The target is a DUF1543 domain-containing protein.

Target sequence: MKLFLVHTGYYDNNISNGFYESHTNYFVVAEDIKKAKTKIKGIDEFKHKKMHIDGILEIQNIGDYSIKLEHSPKELAQSNNQYSYDDIKKI

Starting nanobody, numbered sequentially along the chain: EVQLLESGGGEVQPGGSLRLSCAASGFTFDDYSMSWYRQAPGKQREWVSTITDNGSTYYAESVKGRFTISRDNAKNTLYLQMSSLRAEDTAVYYCAALLLVVKVTSPGNGPPELYWGQGTLVTVKP

This is the structural model for those sequences.
């Protein structure tokens, strides 16, 4: 299993009459890039907003650290920490 | 529109076997990581087994060697073959479907693509 960042774009007529392209990012776990693409194309948001894929990044390394994915089922779904702008100011 | 329907639960004697099924509709079954969870009376829901979209299988330590997860993508169906059943296996068993995608940015962060079935009861008699 590999980690991908999928960058998508779409136009919203309610925003500047479609002048601006809006973007969404997804992290995807998939066996390969072809599977990552099909997973993203299958989600409701992608279809409903008539999105397109602008690019895909396979995340293999950060500097001299390798990314390794481990199956960890003890939590339902993911449980990612989020820190607001205000939270960060307190660190 | 997304539906997960478990079946195959029932009463069984210790050492017996059952096969659970989960029929899926309303999504691209092949793309989802499929799991079984269970919840015994008065306990928290616990993970039992996962089969990923690439066919990799994972088991909780308590069920290794006794349970076998499988999927039939042509039938949009998930299975759990349970054998050597014990009293501690008594629980409501839930099917879960997870798309391994996390939305990171945009106006309005959405929840993960996680769907649950209604459950099927497995009772192992004393």

Every structure and effect described here comes from a computed prediction, and none is measured.

The first mutant is Asp53Met, in CDR2, and with the starting nanobody as the reference, its predicted binding outcome is a loss. Neither version is placed reliably on the target, so contacts cannot explain why trading a carboxylate for a hydrophobic side chain hurts. Asp53 stays.

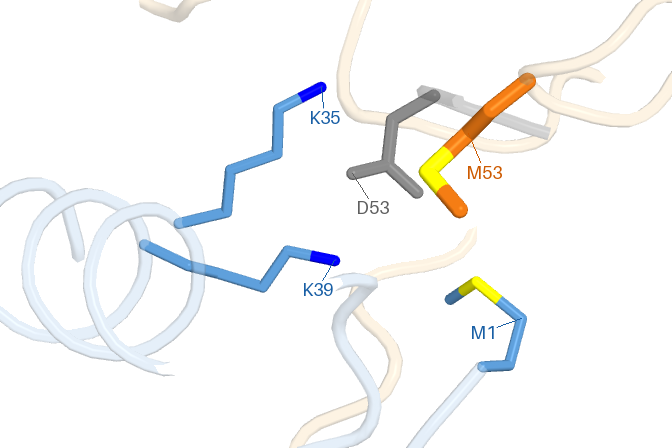
Asp53Met with target Met1, Lys35 and Lys39, showing the old side chain in gray, the new one in orange and target residues in blue. Dashes in these pictures mark polar contacts in a single prediction; the text counts only contacts that most of the models share.

When Val104Met is introduced into CDR3, the complex is predicted to be about as tight as before. This mutant does have a defined pose, with Met104 making a backbone hydrogen bond to target Asn25 and lying against Asn25 and Phe27. The reference offers no dependable contacts for comparison, and Val104 is kept.

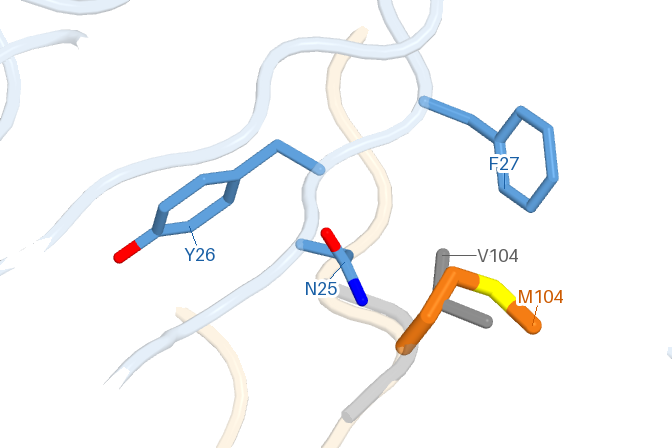
Val104Met with target Asn25, Tyr26 and Phe27.

Judged against the reference, Asp31Leu in CDR1 confers improved predicted binding. Where the placement was uncertain with aspartate, Leu31 now rests on target Lys39 and Gly42. A lysine has a long hydrocarbon stem beneath its charge, which plausibly makes it a good surface for leucine. This mutant becomes the reference.

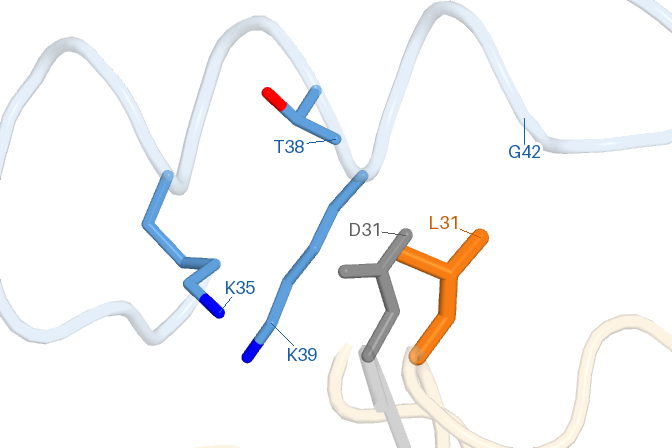
Asp31Leu with target Lys35, Thr38, Lys39 and Gly42.

Within CDR3, Val102Ile and Val104Tyr together decrease the predicted affinity. In the reference, Val102 and Val104 make backbone hydrogen bonds to target Phe27 and Asn25 respectively, much as neighboring strands do in a sheet. The mutant has no reliable pose. Larger side chains may upset that pairing, but neither substitution can be blamed separately, and both valines stay.

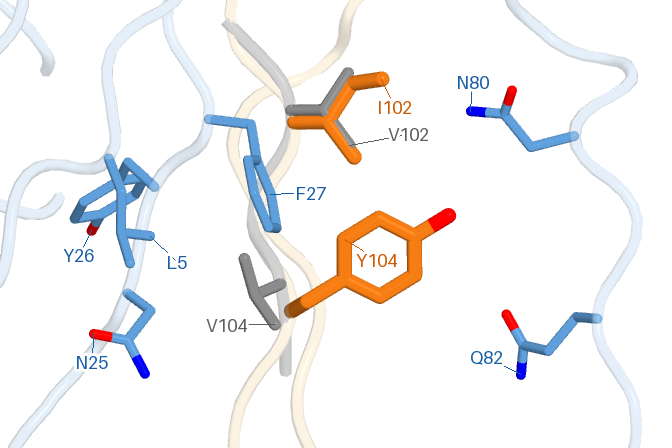
Val102Ile and Val104Tyr with target Leu5, Asn25, Tyr26, Phe27, Asn80 and Gln82.

For Leu100Ile, also in CDR3, the computed call on binding is strongly unfavorable. Leu100 continues the same pairing, bonding backbone to backbone with target Val29 and packing against it. With isoleucine, the binder's position becomes uncertain. The two residues are isomers, so shape is the likely problem: a branch right next to the backbone may fit poorly here. Leu100 is retained.

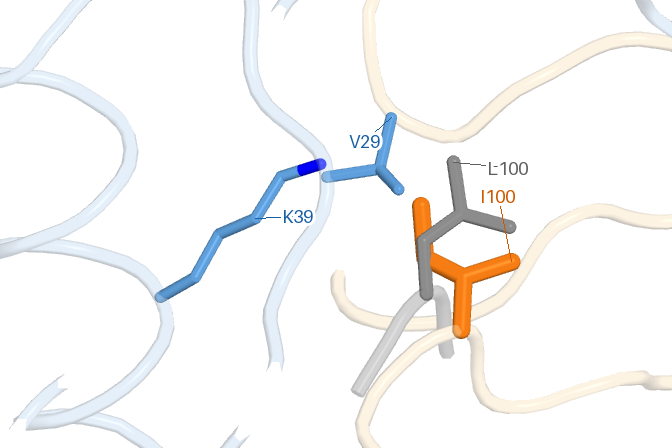
Leu100Ile with target Val29 and Lys39.

Thr50Asn in CDR2, combined with Asn109Pro in CDR3, seems to hurt predicted binding badly. Beforehand, Thr50 sits against target His71 and Asn109 just grazes target Gln82; afterward there is no trustworthy pose. Asparagine removes a methyl group, while proline restricts the loop's backbone, and this mutant alone cannot say which matters. Both are dropped.

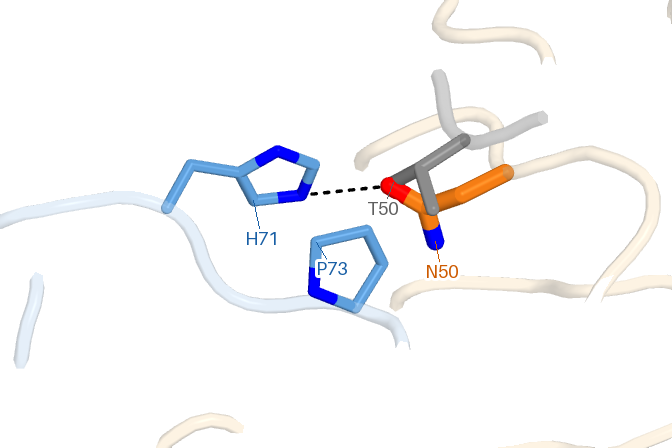
Thr50Asn with target His71 and Pro73.

The predicted binding outcome for Thr52Glu in CDR2, compared with the reference, is a gain. Both side chains contact target Met1, and elsewhere binder Leu31 loses its contact with target Gly42, so the contacts do not account for the improvement. Glu52 joins Leu31 in the reference.

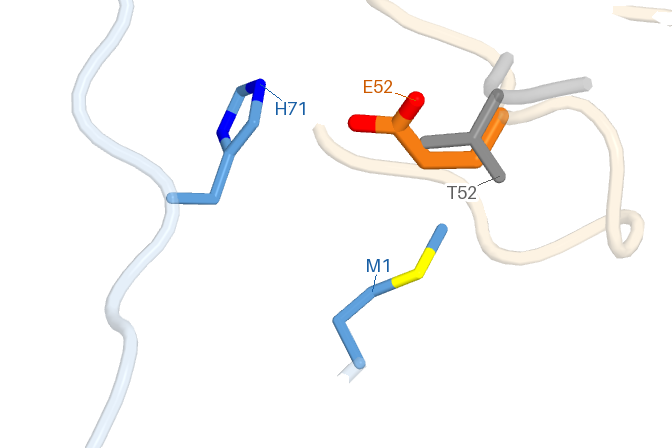
Thr52Glu with target Met1 and His71.

When Pro107Gly and Glu113Tyr are introduced into CDR3, the modelled complex is tighter. Gly107 gives up the proline's packing against target Gln82. Meanwhile, Tyr113 settles onto target Ile43, where the glutamate only brushed Ile43 and Asp44. An aromatic ring should suit a hydrophobic side chain with an acidic neighbor better than another acid does, although the pair does not separate the two effects. Both substitutions are carried forward.

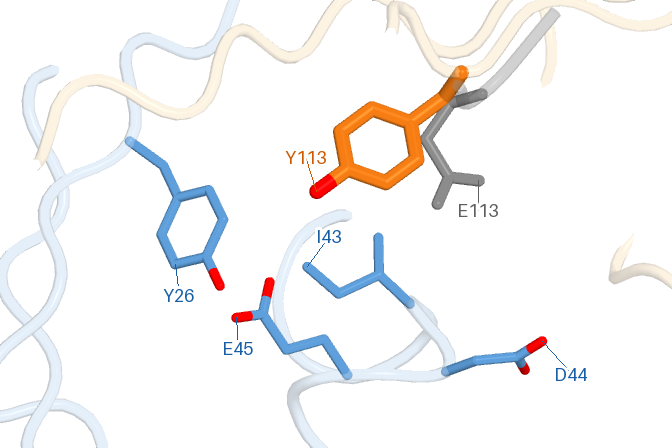
Glu113Tyr with target Tyr26, Ile43, Asp44 and Glu45.

Judged against this new reference, Tyr113Glu confers diminished predicted binding. The packing on target Ile43 disappears, and the glutamate finds no lasting partner. Because binder Gly107 is unchanged, this reversal isolates position 113 and shows that the tyrosine contributes in its own right, probably by covering the isoleucine. Tyr113 stays.

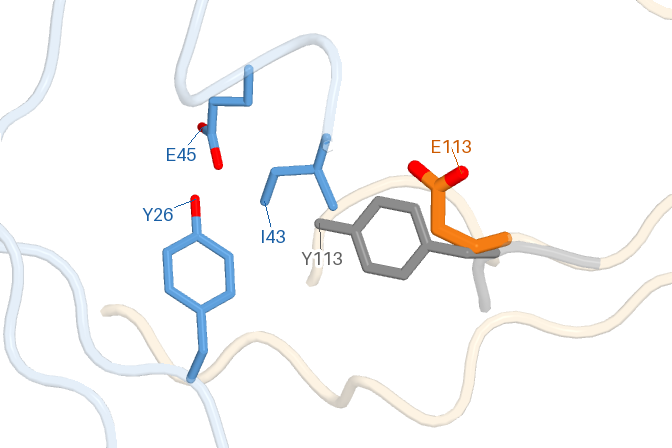
Tyr113Glu with target Tyr26, Ile43 and Glu45.

Back in CDR2, Glu52Thr leaves the predicted affinity essentially unaltered. Threonine only skims target Met1, but binder Asn54 now packs there, and binder Leu31 picks up target Lys35. Those contacts may compensate. In any case, the earlier advantage of glutamate appears to depend on the rest of the sequence. The reference keeps Glu52.

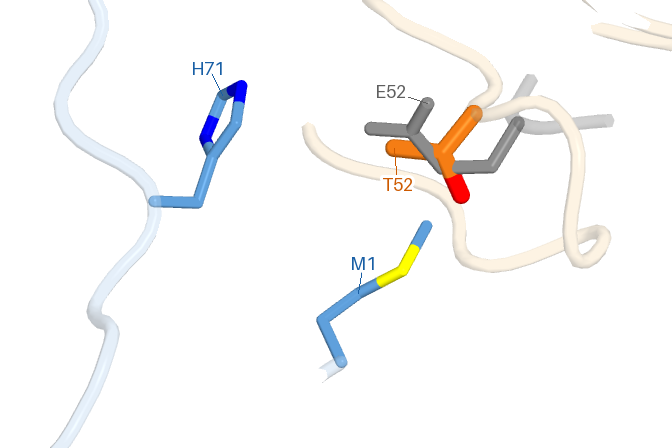
Glu52Thr with target Met1 and His71.

For Tyr58His in CDR2, the computed call on binding is neutral. Either ring lies against target His71, which suggests that a smaller aromatic side chain is enough and the tyrosine hydroxyl adds little. Tyr58 remains.

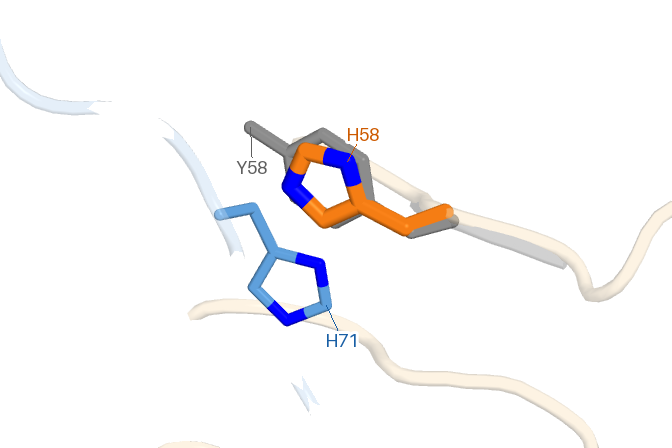
Tyr58His with target His71.

Glu52Gly together with Val104Pro seems binding-neutral in the prediction. Gly52 no longer holds target Met1, and binder Asn54 again takes up that contact. Pro104 has no amide hydrogen to donate, and it loses both the backbone bond and the packing with target Asn25 while staying against Phe27. This end of the strand pairing therefore looks fairly forgiving. Neither substitution is kept.

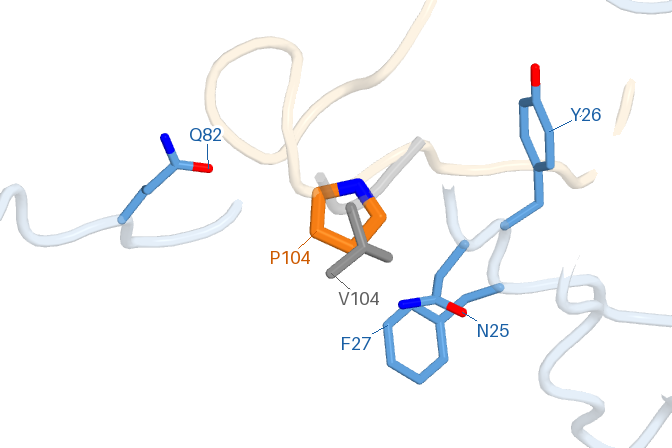
Val104Pro with target Asn25, Tyr26, Phe27 and Gln82.

The predicted binding outcome for Thr50Asn alone is a wash against the reference. Packing on target His71 gives way to a hydrogen bond with the same residue, apparently an even trade. That points toward Asn109Pro as the trouble in the earlier double mutant, although the reference has changed since and the proline is never tested alone. Thr50 stays.

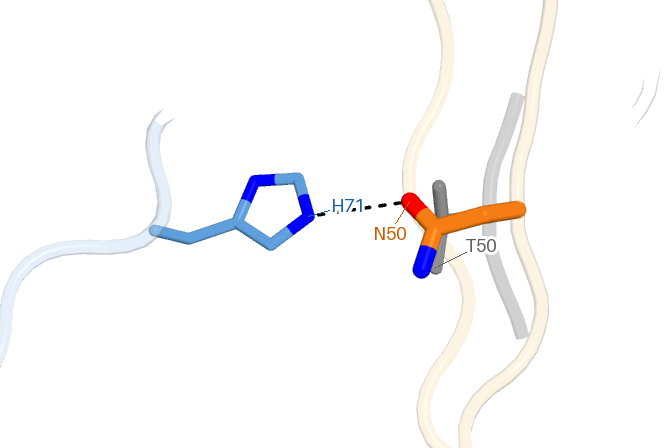
Thr50Asn with target His71.

When Gly107Thr and Asn109Leu go into CDR3, the complex is predicted to be tighter. Neither old residue has a consistent target contact. Now Thr107 lightly touches target Gln82, Leu109 packs against target Asn80, and binder Leu98 gains a contact with target Leu76. The loop may be seating better along this stretch of the target, but the credit belongs to the pair. This mutant becomes the reference.

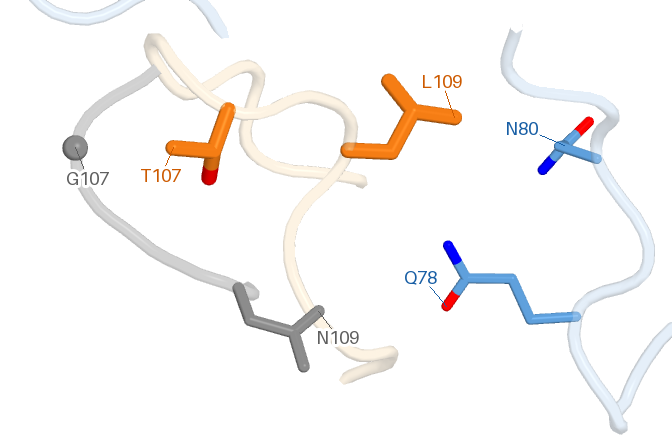
Gly107Thr and Asn109Leu with target Gln78 and Asn80, the old binder overlaid on the new pose.

Judged against the reference, Leu31Gly in CDR1 plus Val101Thr in CDR3 confers weaker predicted binding. Leu31 rests on target Thr38 and Lys39, whereas glycine hardly reaches Lys39. Val101 sits among target Tyr26, Val28 and Ile40, and the similarly shaped but more polar threonine loses Ile40. Binder Asp53 also loses its salt bridge to target Lys35, while binder Val102 gains packing on target Phe27. Reduced hydrophobic contact with the target helix is a reasonable explanation, though it cannot be assigned to either substitution. Both are discarded.

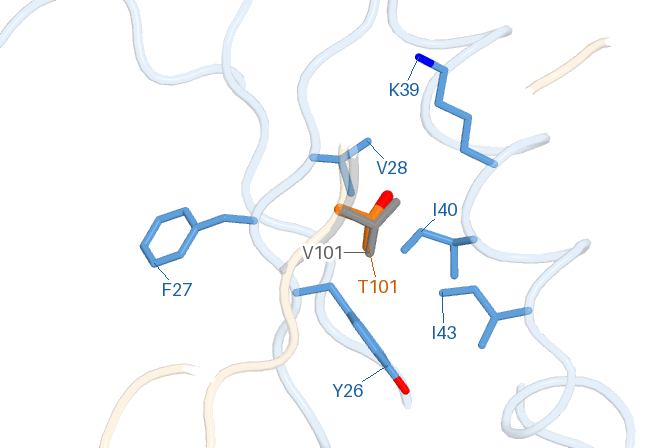
Val101Thr with target Tyr26, Phe27, Val28, Lys39, Ile40 and Ile43.

Within CDR3, Pro112Ala does not appreciably alter the predicted affinity. Both residues make only glancing contact with target Gln78. Binder Val104 stops packing on target Asn25, another sign that this contact is dispensable. Pro112 is kept.

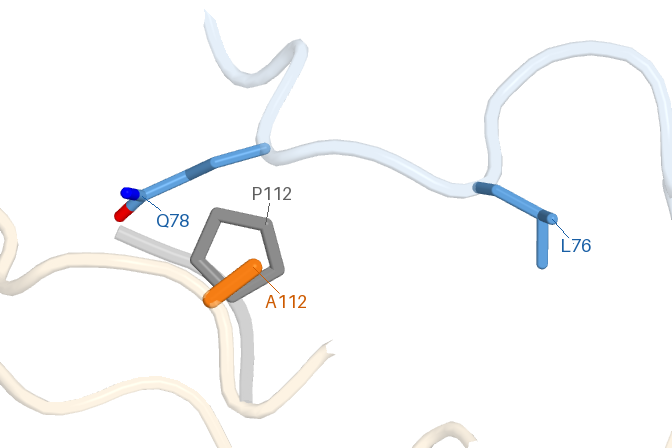
Pro112Ala with target Leu76 and Gln78.

For the neighboring Pro111Gln, the computed call on binding is neutral. A marginal contact with target Gln78 goes, as does the packing of binder Leu98 on target Leu76, so neither seems to carry much weight. Pro111 stays.

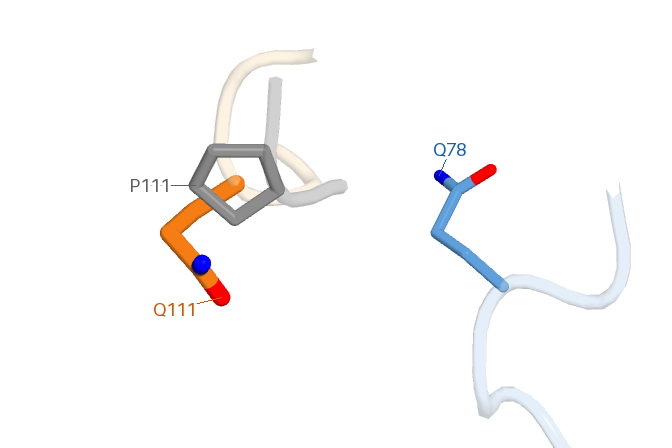
Pro111Gln with target Gln78.

The best design of the series carries Asp31Leu, Thr52Glu, Pro107Thr, Asn109Leu and Glu113Tyr relative to the start. It ranks far above the start in predicted binding, and its interface is modelled with moderate confidence.

Final sequence: EVQLLESGGGEVQPGGSLRLSCAASGFTFDLYSMSWYRQAPGKQREWVSTIEDNGSTYYAESVKGRFTISRDNAKNTLYLQMSSLRAEDTAVYYCAALLLVVKVTSTGLGPPYLYWGQGTLVTVKP

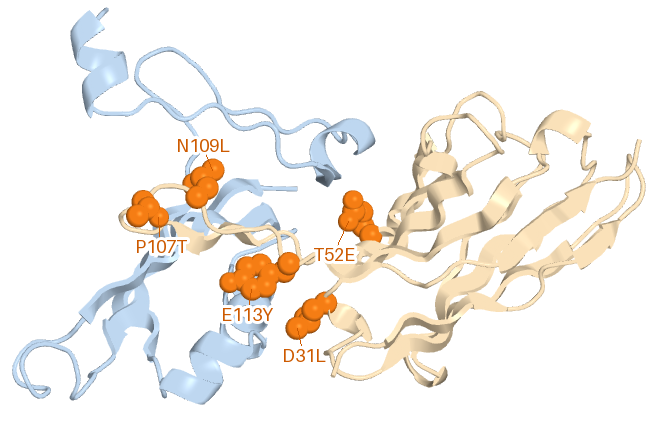
The whole final complex, with the target in pale blue, the binder in pale orange and the side chains that differ from the start as orange spheres.

For this target, the predictions favor a CDR3 that runs alongside a target strand, with binder Leu100, Val102 and Val104 bonding through their backbones to target Val29, Phe27 and Asn25. Leucine is strongly preferred over isoleucine at 100, while position 104 tolerates methionine or proline in the backgrounds tried. Between these residues, binder Val101 fills a hydrophobic patch formed by target Tyr26, Val28 and Ile40. Binder Lys103, which is never varied, forms a salt bridge with target Glu45, though it also lies near the like charge of target Lys49.

Around that core, the predictions favor leucine at binder position 31 against target Thr38 and Lys39, aspartate at 53 to pair with target Lys35 and Lys39, and tyrosine at 113 over target Ile43. Binder Thr107 and Leu109 are favored as a pair near target Gln82 and Asn80. Binder positions 50, 52, 58, 111 and 112 look more permissive.

The predictions argue against acids at binder positions 31 and 113, methionine at 53 and especially isoleucine at 100. They also disfavor three combinations: Ile102 with Tyr104, Gly31 with Thr101, and Asn50 with Pro109, where the proline is the likelier liability.